Designing a nanobody against a LysR-type helix-turn-helix domain

This site posed a problem of mixed chemistry. Across its helices and loops, leucines, an isoleucine and a tyrosine lay among glutamines, lysines and glutamates, so a binder had to cover greasy surface without stranding the polar groups beside it. The target was an HTH LysR-type domain-containing protein from Gammaproteobacteria. Every structure and binding outcome here was predicted by computation, and none came from an assay.

The target sequence: MIDELRSMAIFAETIKQGSFRAAAKELKLSPSVVSYQVTQLEKSVGTALIYRSTRKLSLTSEGGVLYQYALNMLQAAQQGLNQVALETKS

The starting nanobody: QVQLQESGGGLVQAGGSLRLSCAASGSTSSIALWGWYRQAPGKEREFVAAIISGGITNYADSVKGRFTISRDNAKNTVYLQMNSLKPEDTAVYYCAVFLSSSGYNWYWGQGTQVTVSS

Folding the sequences together gives this model.
Amino acid sequence: MIDELRSMAIFAETIKQGSFRAAAKELKLSPSVVSYQVTQLEKSVGTALIYRSTRKLSLTSEGGVLYQYALNMLQAAQQGLNQVALETKS
Amino acid sequence: QVQLQESGGGLVQAGGSLRLSCAASGSTSSIALWGWYRQAPGKEREFVAAIISGGITNYADSVKGRFTISRDNAKNTVYLQMNSLKPEDTAVYYCAVFLSSSGYNWYWGQGTQVTVSS
């Protein structure tokens, strides 16, 4: 579970940006780390989440489902962090 | 903040077509998902279609091959072309966006009714 949370966040950025390289730039990670994390996530869930064509990235059906849940995960995490930060500053 | 305005719903005969539009106003940078959801009476809201950066699209199995989502970035508008409509497509259709730049939030339109008569 813990390793999947980081990989889900990286996966979500990869899909949002449409490429591993663009996601790596946004996340300040190497493209190889981004690709590795998405691959590890696919291994953990036991199915492919993206199609890696030579032209463009696209989602499998399972990838589309997971992407939406990954966005919900990021929403919940950000809300929790914001709440704690407000209490610490006061 | 983003506000969404749907249009294009209505009554149509089975086998017919409709095109829904959703115009966004406000800040639309960093949209992680722009999509359509629907809710029939007494049922949970369900995913229909989404378009993501780079033209990546995703569809619910129940609409694949019949519905097409597209986006016009110049107009800040997303469209849902619905073909071969069936009575079971009857629902309120909601436009939704998820913004990742301003706190990772969903934003929803008010919905537009689609009714497919047999």

Numbering runs sequentially along each chain, with no antibody scheme. Each design was made by editing the reference, meaning the best nanobody so far, and was compared with it.

1. With I56G on the binder, predicted binding went down. This CDR2 isoleucine had rested against the target's loop residues L57 and L59. Glycine left no side chain to cover them and probably loosened the loop, and the complex could not be placed with confidence.

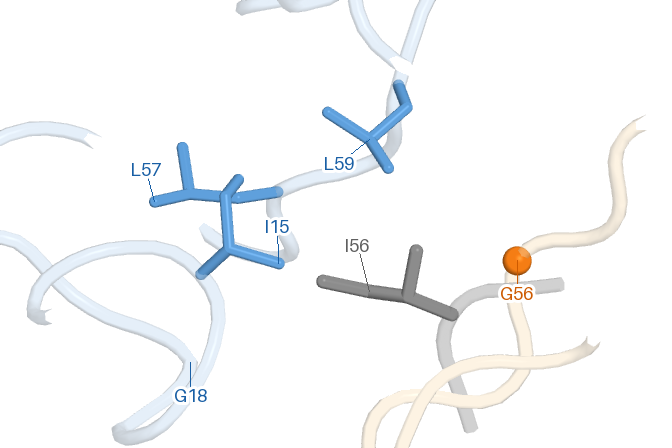
I56G near target I15, G18, L57 and L59, with the old side chain gray, the new one orange and the target's residues blue. In every panel, a dashed line is a polar contact in that particular model; the text counts only contacts that most of the models share.

2. Given I52L and N105M, the model expected greatly diminished binding. I52, in CDR2, had nestled against target I15 and Y67, while N105, in CDR3, had hydrogen-bonded to target Q75. One edit reshaped a hydrophobic contact and the other removed an amide. No reliable pose emerged, and either could have been responsible.

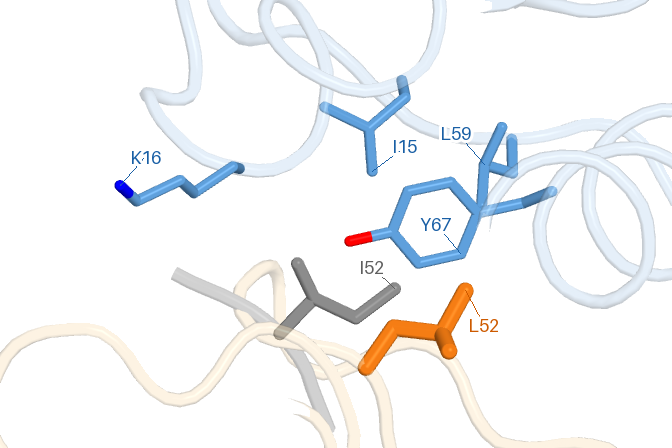
I52L near target I15, K16, L59 and Y67.

3. For T57L against the reference, the predicted advantage went to the variant. Neither side chain at this CDR2 position made steady contact with the target, but binder G54 gained a backbone-to-backbone hydrogen bond with target K16. Leucine may have acted indirectly, through the loop's shape. This design became the reference.

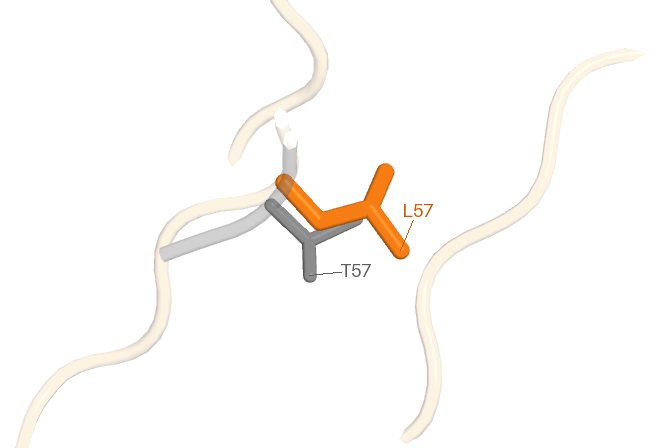
T57L, with no target residue close enough to be drawn.

4. The variant with I52L and S100Q was a far worse binder in the prediction. Leucine still touched target I15 and Y67, but lost isoleucine's contact with target K16, and the new bond from binder G54 disappeared. In CDR3, Q100 kept serine's hydrogen bond to that lysine and also leaned against it. These modest shifts did not readily explain so large a drop.

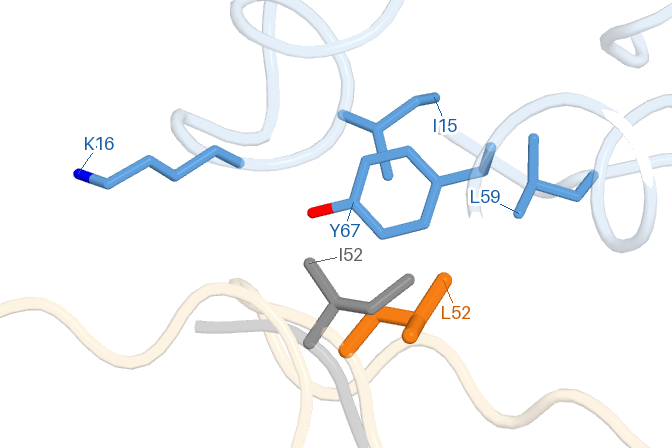
I52L beside target I15, K16, L59 and Y67.

5. The variant with L33Y and I56R was predicted to bind far less avidly. L33, in CDR1, had touched target Y67 and L71, and I56 had covered target I15, L57 and L59. Tyrosine added bulk, and arginine brought charge to a greasy patch. With no trustworthy pose, I could not apportion the loss.

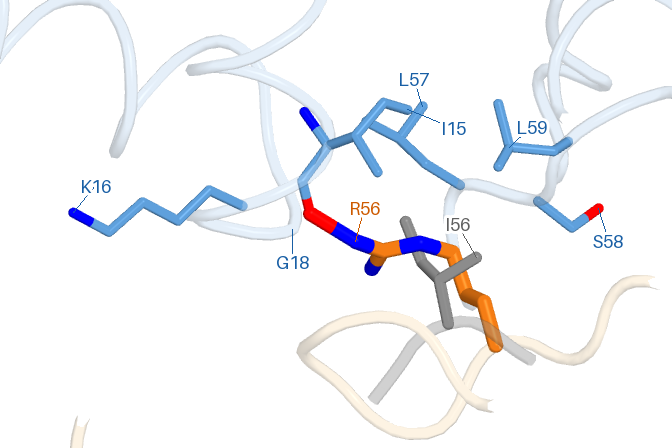
I56R near target I15, K16, L57 and L59.

6. When L33E and W34M went into CDR1, predicted affinity rose. Glutamate gave up leucine's contact with target Y67, kept the one with L71 and accepted a hydrogen bond from Q68. Position 34 had no steady target contact before or after. Elsewhere, binder N58 gained a hydrogen bond to the backbone of target G64, while binder A32 lost its backbone bond to target Y67. Both edits were carried forward.

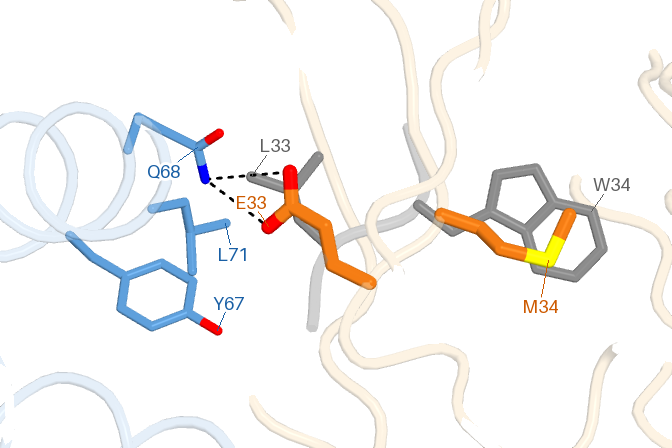
L33E and W34M, with target Y67, Q68 and L71.

7. With A32D and F98I on the binder, computed binding went down. In CDR1, aspartate added a salt bridge to alanine's contact with target K16, and in CDR3, isoleucine touched target L71 as phenylalanine had. But binder E33 traded target Q68 and L71 for a bond to Y67, and binder G54 lost its backbone bond. The salt bridge may not have repaid the cost of taking two charges out of water.

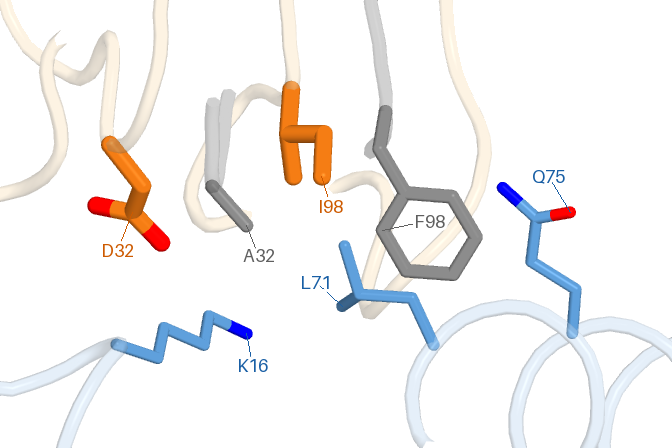
A32D and F98I, with target K16, L71 and Q75.

8. Given I52G and S53T, the model expected much weaker binding. Glycine removed the side chain that had spanned target I15, K16 and Y67. Threonine kept a hydroxyl but added a methyl where serine had bonded to the backbone of target K16. The pose became uncertain, plausibly through lost packing, though the edits were not separated.

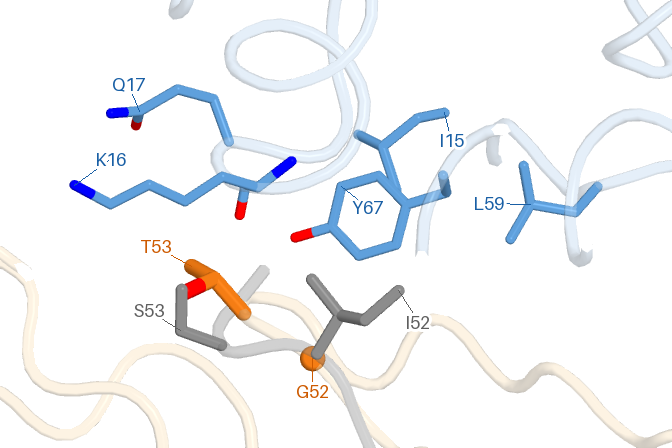
I52G and S53T laid onto the earlier design's pose, with target I15, K16, Q17 and Y67.

9. For E33N and S53R, the predicted advantage lay heavily with the reference. Asparagine was shorter than the glutamate that had reached target Q68, and arginine put a long cation where serine had bonded to the backbone of target K16. Lost reach, crowding or repulsion could each have mattered, but there was no dependable pose to inspect.

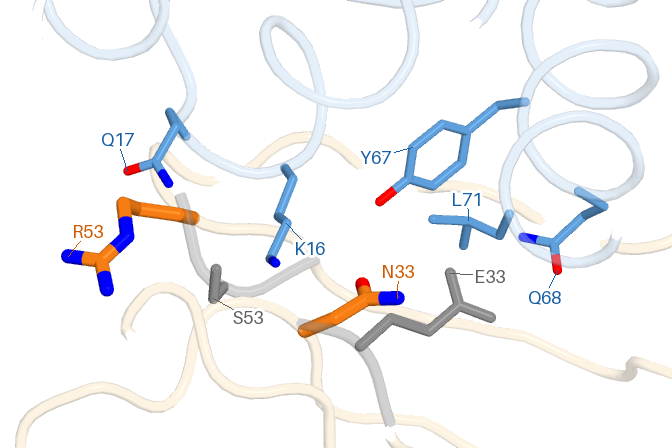
E33N and S53R, with target K16, Q17, Y67, Q68 and L71.

10. The variant with I52L alone was modelled as a far worse binder. It had no convincing pose, whereas isoleucine had fitted against target I15, K16 and Y67. These two side chains are isomers, so I inferred that branching mattered as well as greasiness. This edit could also have accounted for the losses in designs 2 and 4.

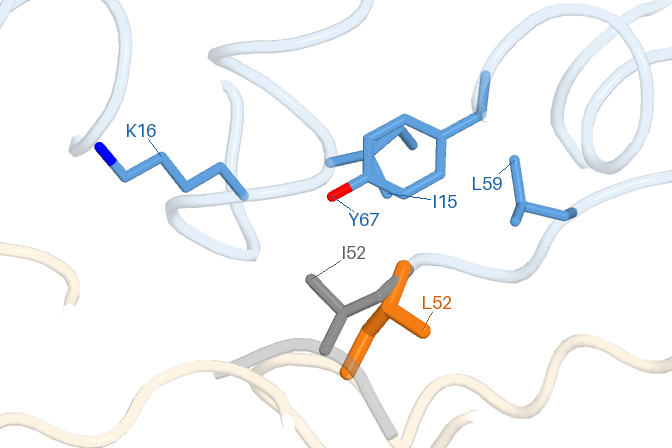
I52L on its own, near target I15, K16, L59 and Y67.

11. The E33L variant was expected to bind less avidly than the reference. Restoring leucine recovered contact with target Y67, but sacrificed the hydrogen bond to Q68 and the contact with L71. Because binder M34 stayed, this isolated a preference for glutamate over leucine, probably reflecting the polar groups within its reach.

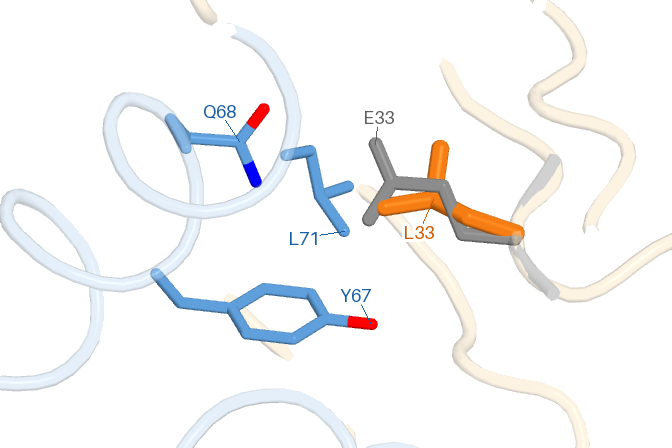
E33L, with target Y67, Q68 and L71.

12. When N58A and Y104E went in, predicted affinity fell sharply. N58, in CDR2, had lain against target L59 and G64 and bonded to the latter's backbone, which alanine's methyl could not do. Y104, in CDR3, had covered target L74 and Q78, where glutamate offered charge in place of a ring. The model found no firm arrangement.

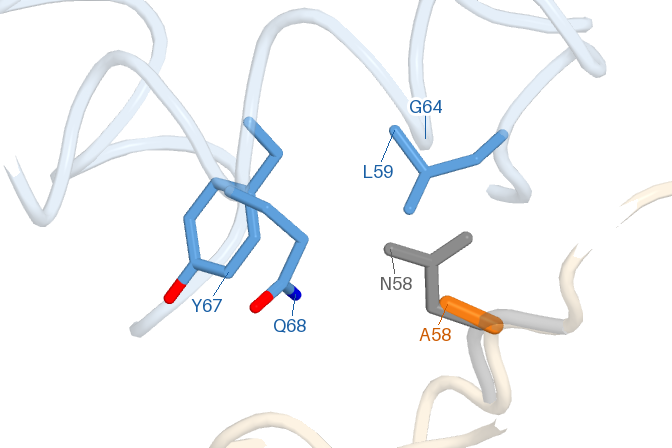
N58A laid onto the earlier design's pose, with target L59, G64, Y67 and Q68.

13. With A32W and G54Y on the binder, predicted binding was about flat. Alanine had touched only target K16, whereas tryptophan also reached A12, L71 and L74 and hydrogen-bonded to Y67. Y54 kept the backbone bond to target K16 and leaned on Q17. However, binder S53 lost its bond to the backbone of target K16, so gains and losses may have cancelled. The reference stayed.

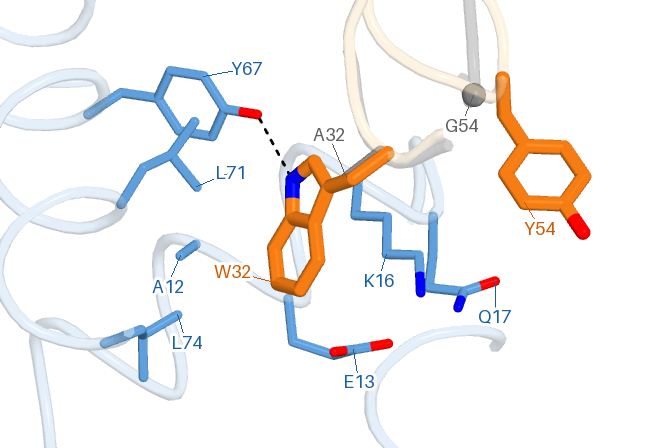
A32W and G54Y, with target A12, K16, Q17, Y67, L71 and L74.

14. Given N58L and Y104V, the model expected severely diminished binding. Leucine resembled asparagine in size but had no amide to offer the backbone of target G64, and valine had less reach toward target L74 and Q78. No credible pose resulted. As in design 12, both positions changed together, so neither could be singled out.

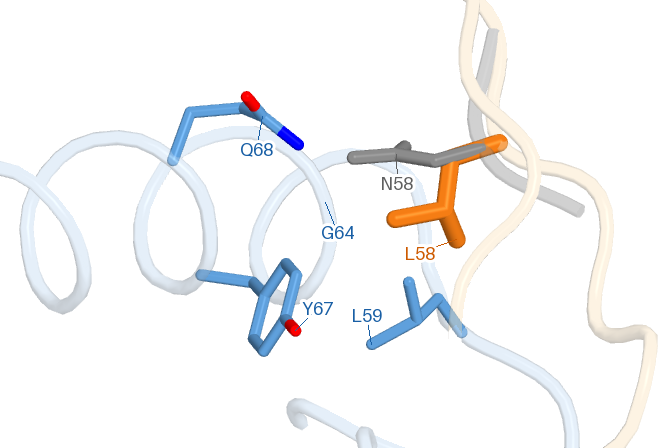
N58L laid onto the earlier design's pose, with target L59, G64, Y67 and Q68.

15. For F98L and N105H in CDR3, the predicted advantage went to the variant. Leucine touched target K16, where phenylalanine had touched L71. Histidine only grazed target Q78, much as asparagine had grazed Q75 and Q79. Binder L99 gained a backbone bond to target K16 as binder G54 lost its own, and binder E33 switched from target Q68 to Y67. The pair may have helped CDR3 settle around the lysine, and both edits were kept.

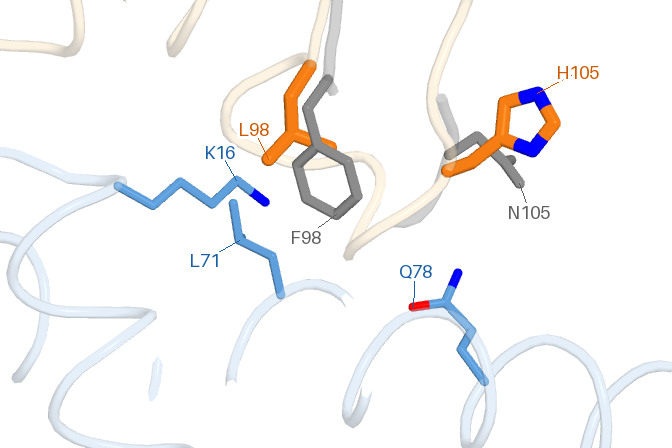
F98L and N105H, with the old binder laid onto the new pose and target K16, L71 and Q78 drawn.

16. The variant with G103P and W106G in CDR3 was predicted to be a far worse binder. G103 had bonded through its backbone to target K16, and proline would restrict that backbone. Glycine removed the tryptophan ring that had covered target L71 and Q75 and hydrogen-bonded to the latter. Either change might explain the lack of a well-defined pose.

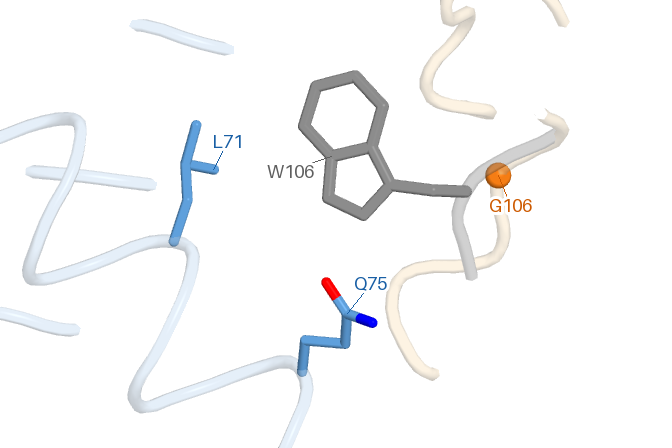
W106G laid onto the earlier design's pose, with target L71 and Q75.

17. The Y104R variant was predicted to bind far less avidly. In this reference, tyrosine had lain against target K16, L71 and L74, bonded to both the side chain and backbone of E13, and reached Q78 through its own backbone. Arginine kept only the contact with target L74. The spot seemed to suit a flat ring with a polar tip, consistent with designs 12 and 14.

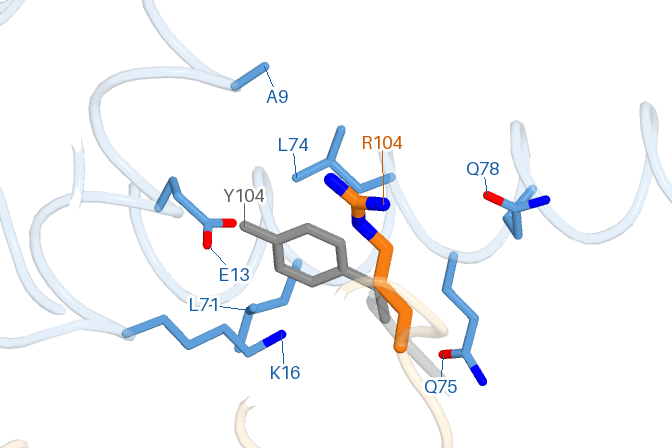
Y104R, with target E13, K16, L71, L74 and Q78.

Design 15 was the best overall, carrying L33E, W34M, T57L, F98L and N105H. Its interface was modelled with confidence, and its predicted binding was far better than that of the start.

The final nanobody: QVQLQESGGGLVQAGGSLRLSCAASGSTSSIAEMGWYRQAPGKEREFVAAIISGGILNYADSVKGRFTISRDNAKNTVYLQMNSLKPEDTAVYYCAVLLSSSGYHWYWGQGTQVTVSS

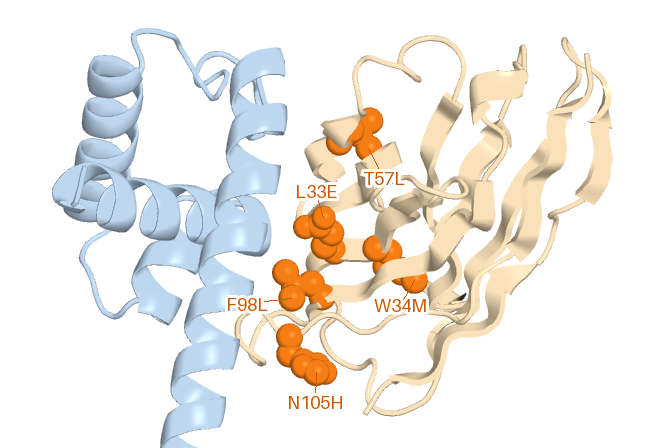
The whole final complex, with the target pale blue, the binder pale orange and side chains that differ from the start as orange spheres.

So what did this target want from a binder? The predictions favored isoleucine at 52, against target I15, K16 and Y67, and a hydrophobic side chain at 56, over target L57 and L59. They favored tyrosine at 104, spanning target E13 and L74, and glutamate over leucine at 33, within reach of target Y67 or Q68. Target K16 was the hub, met by binder S53, L98 and the CDR3 backbone. Binder N58 and W106 combined packing with hydrogen bonding, though they were only ever changed alongside other residues, and the framework's Y37 and F47 held target Q68.

The clearest things to avoid were leucine at 52, glycine at 56 and arginine at 104. Designs that added a salt bridge or more aromatic bulk brought no predicted gain. The predictions favored keeping the closely fitting side chains and adjusting the loop residues around them.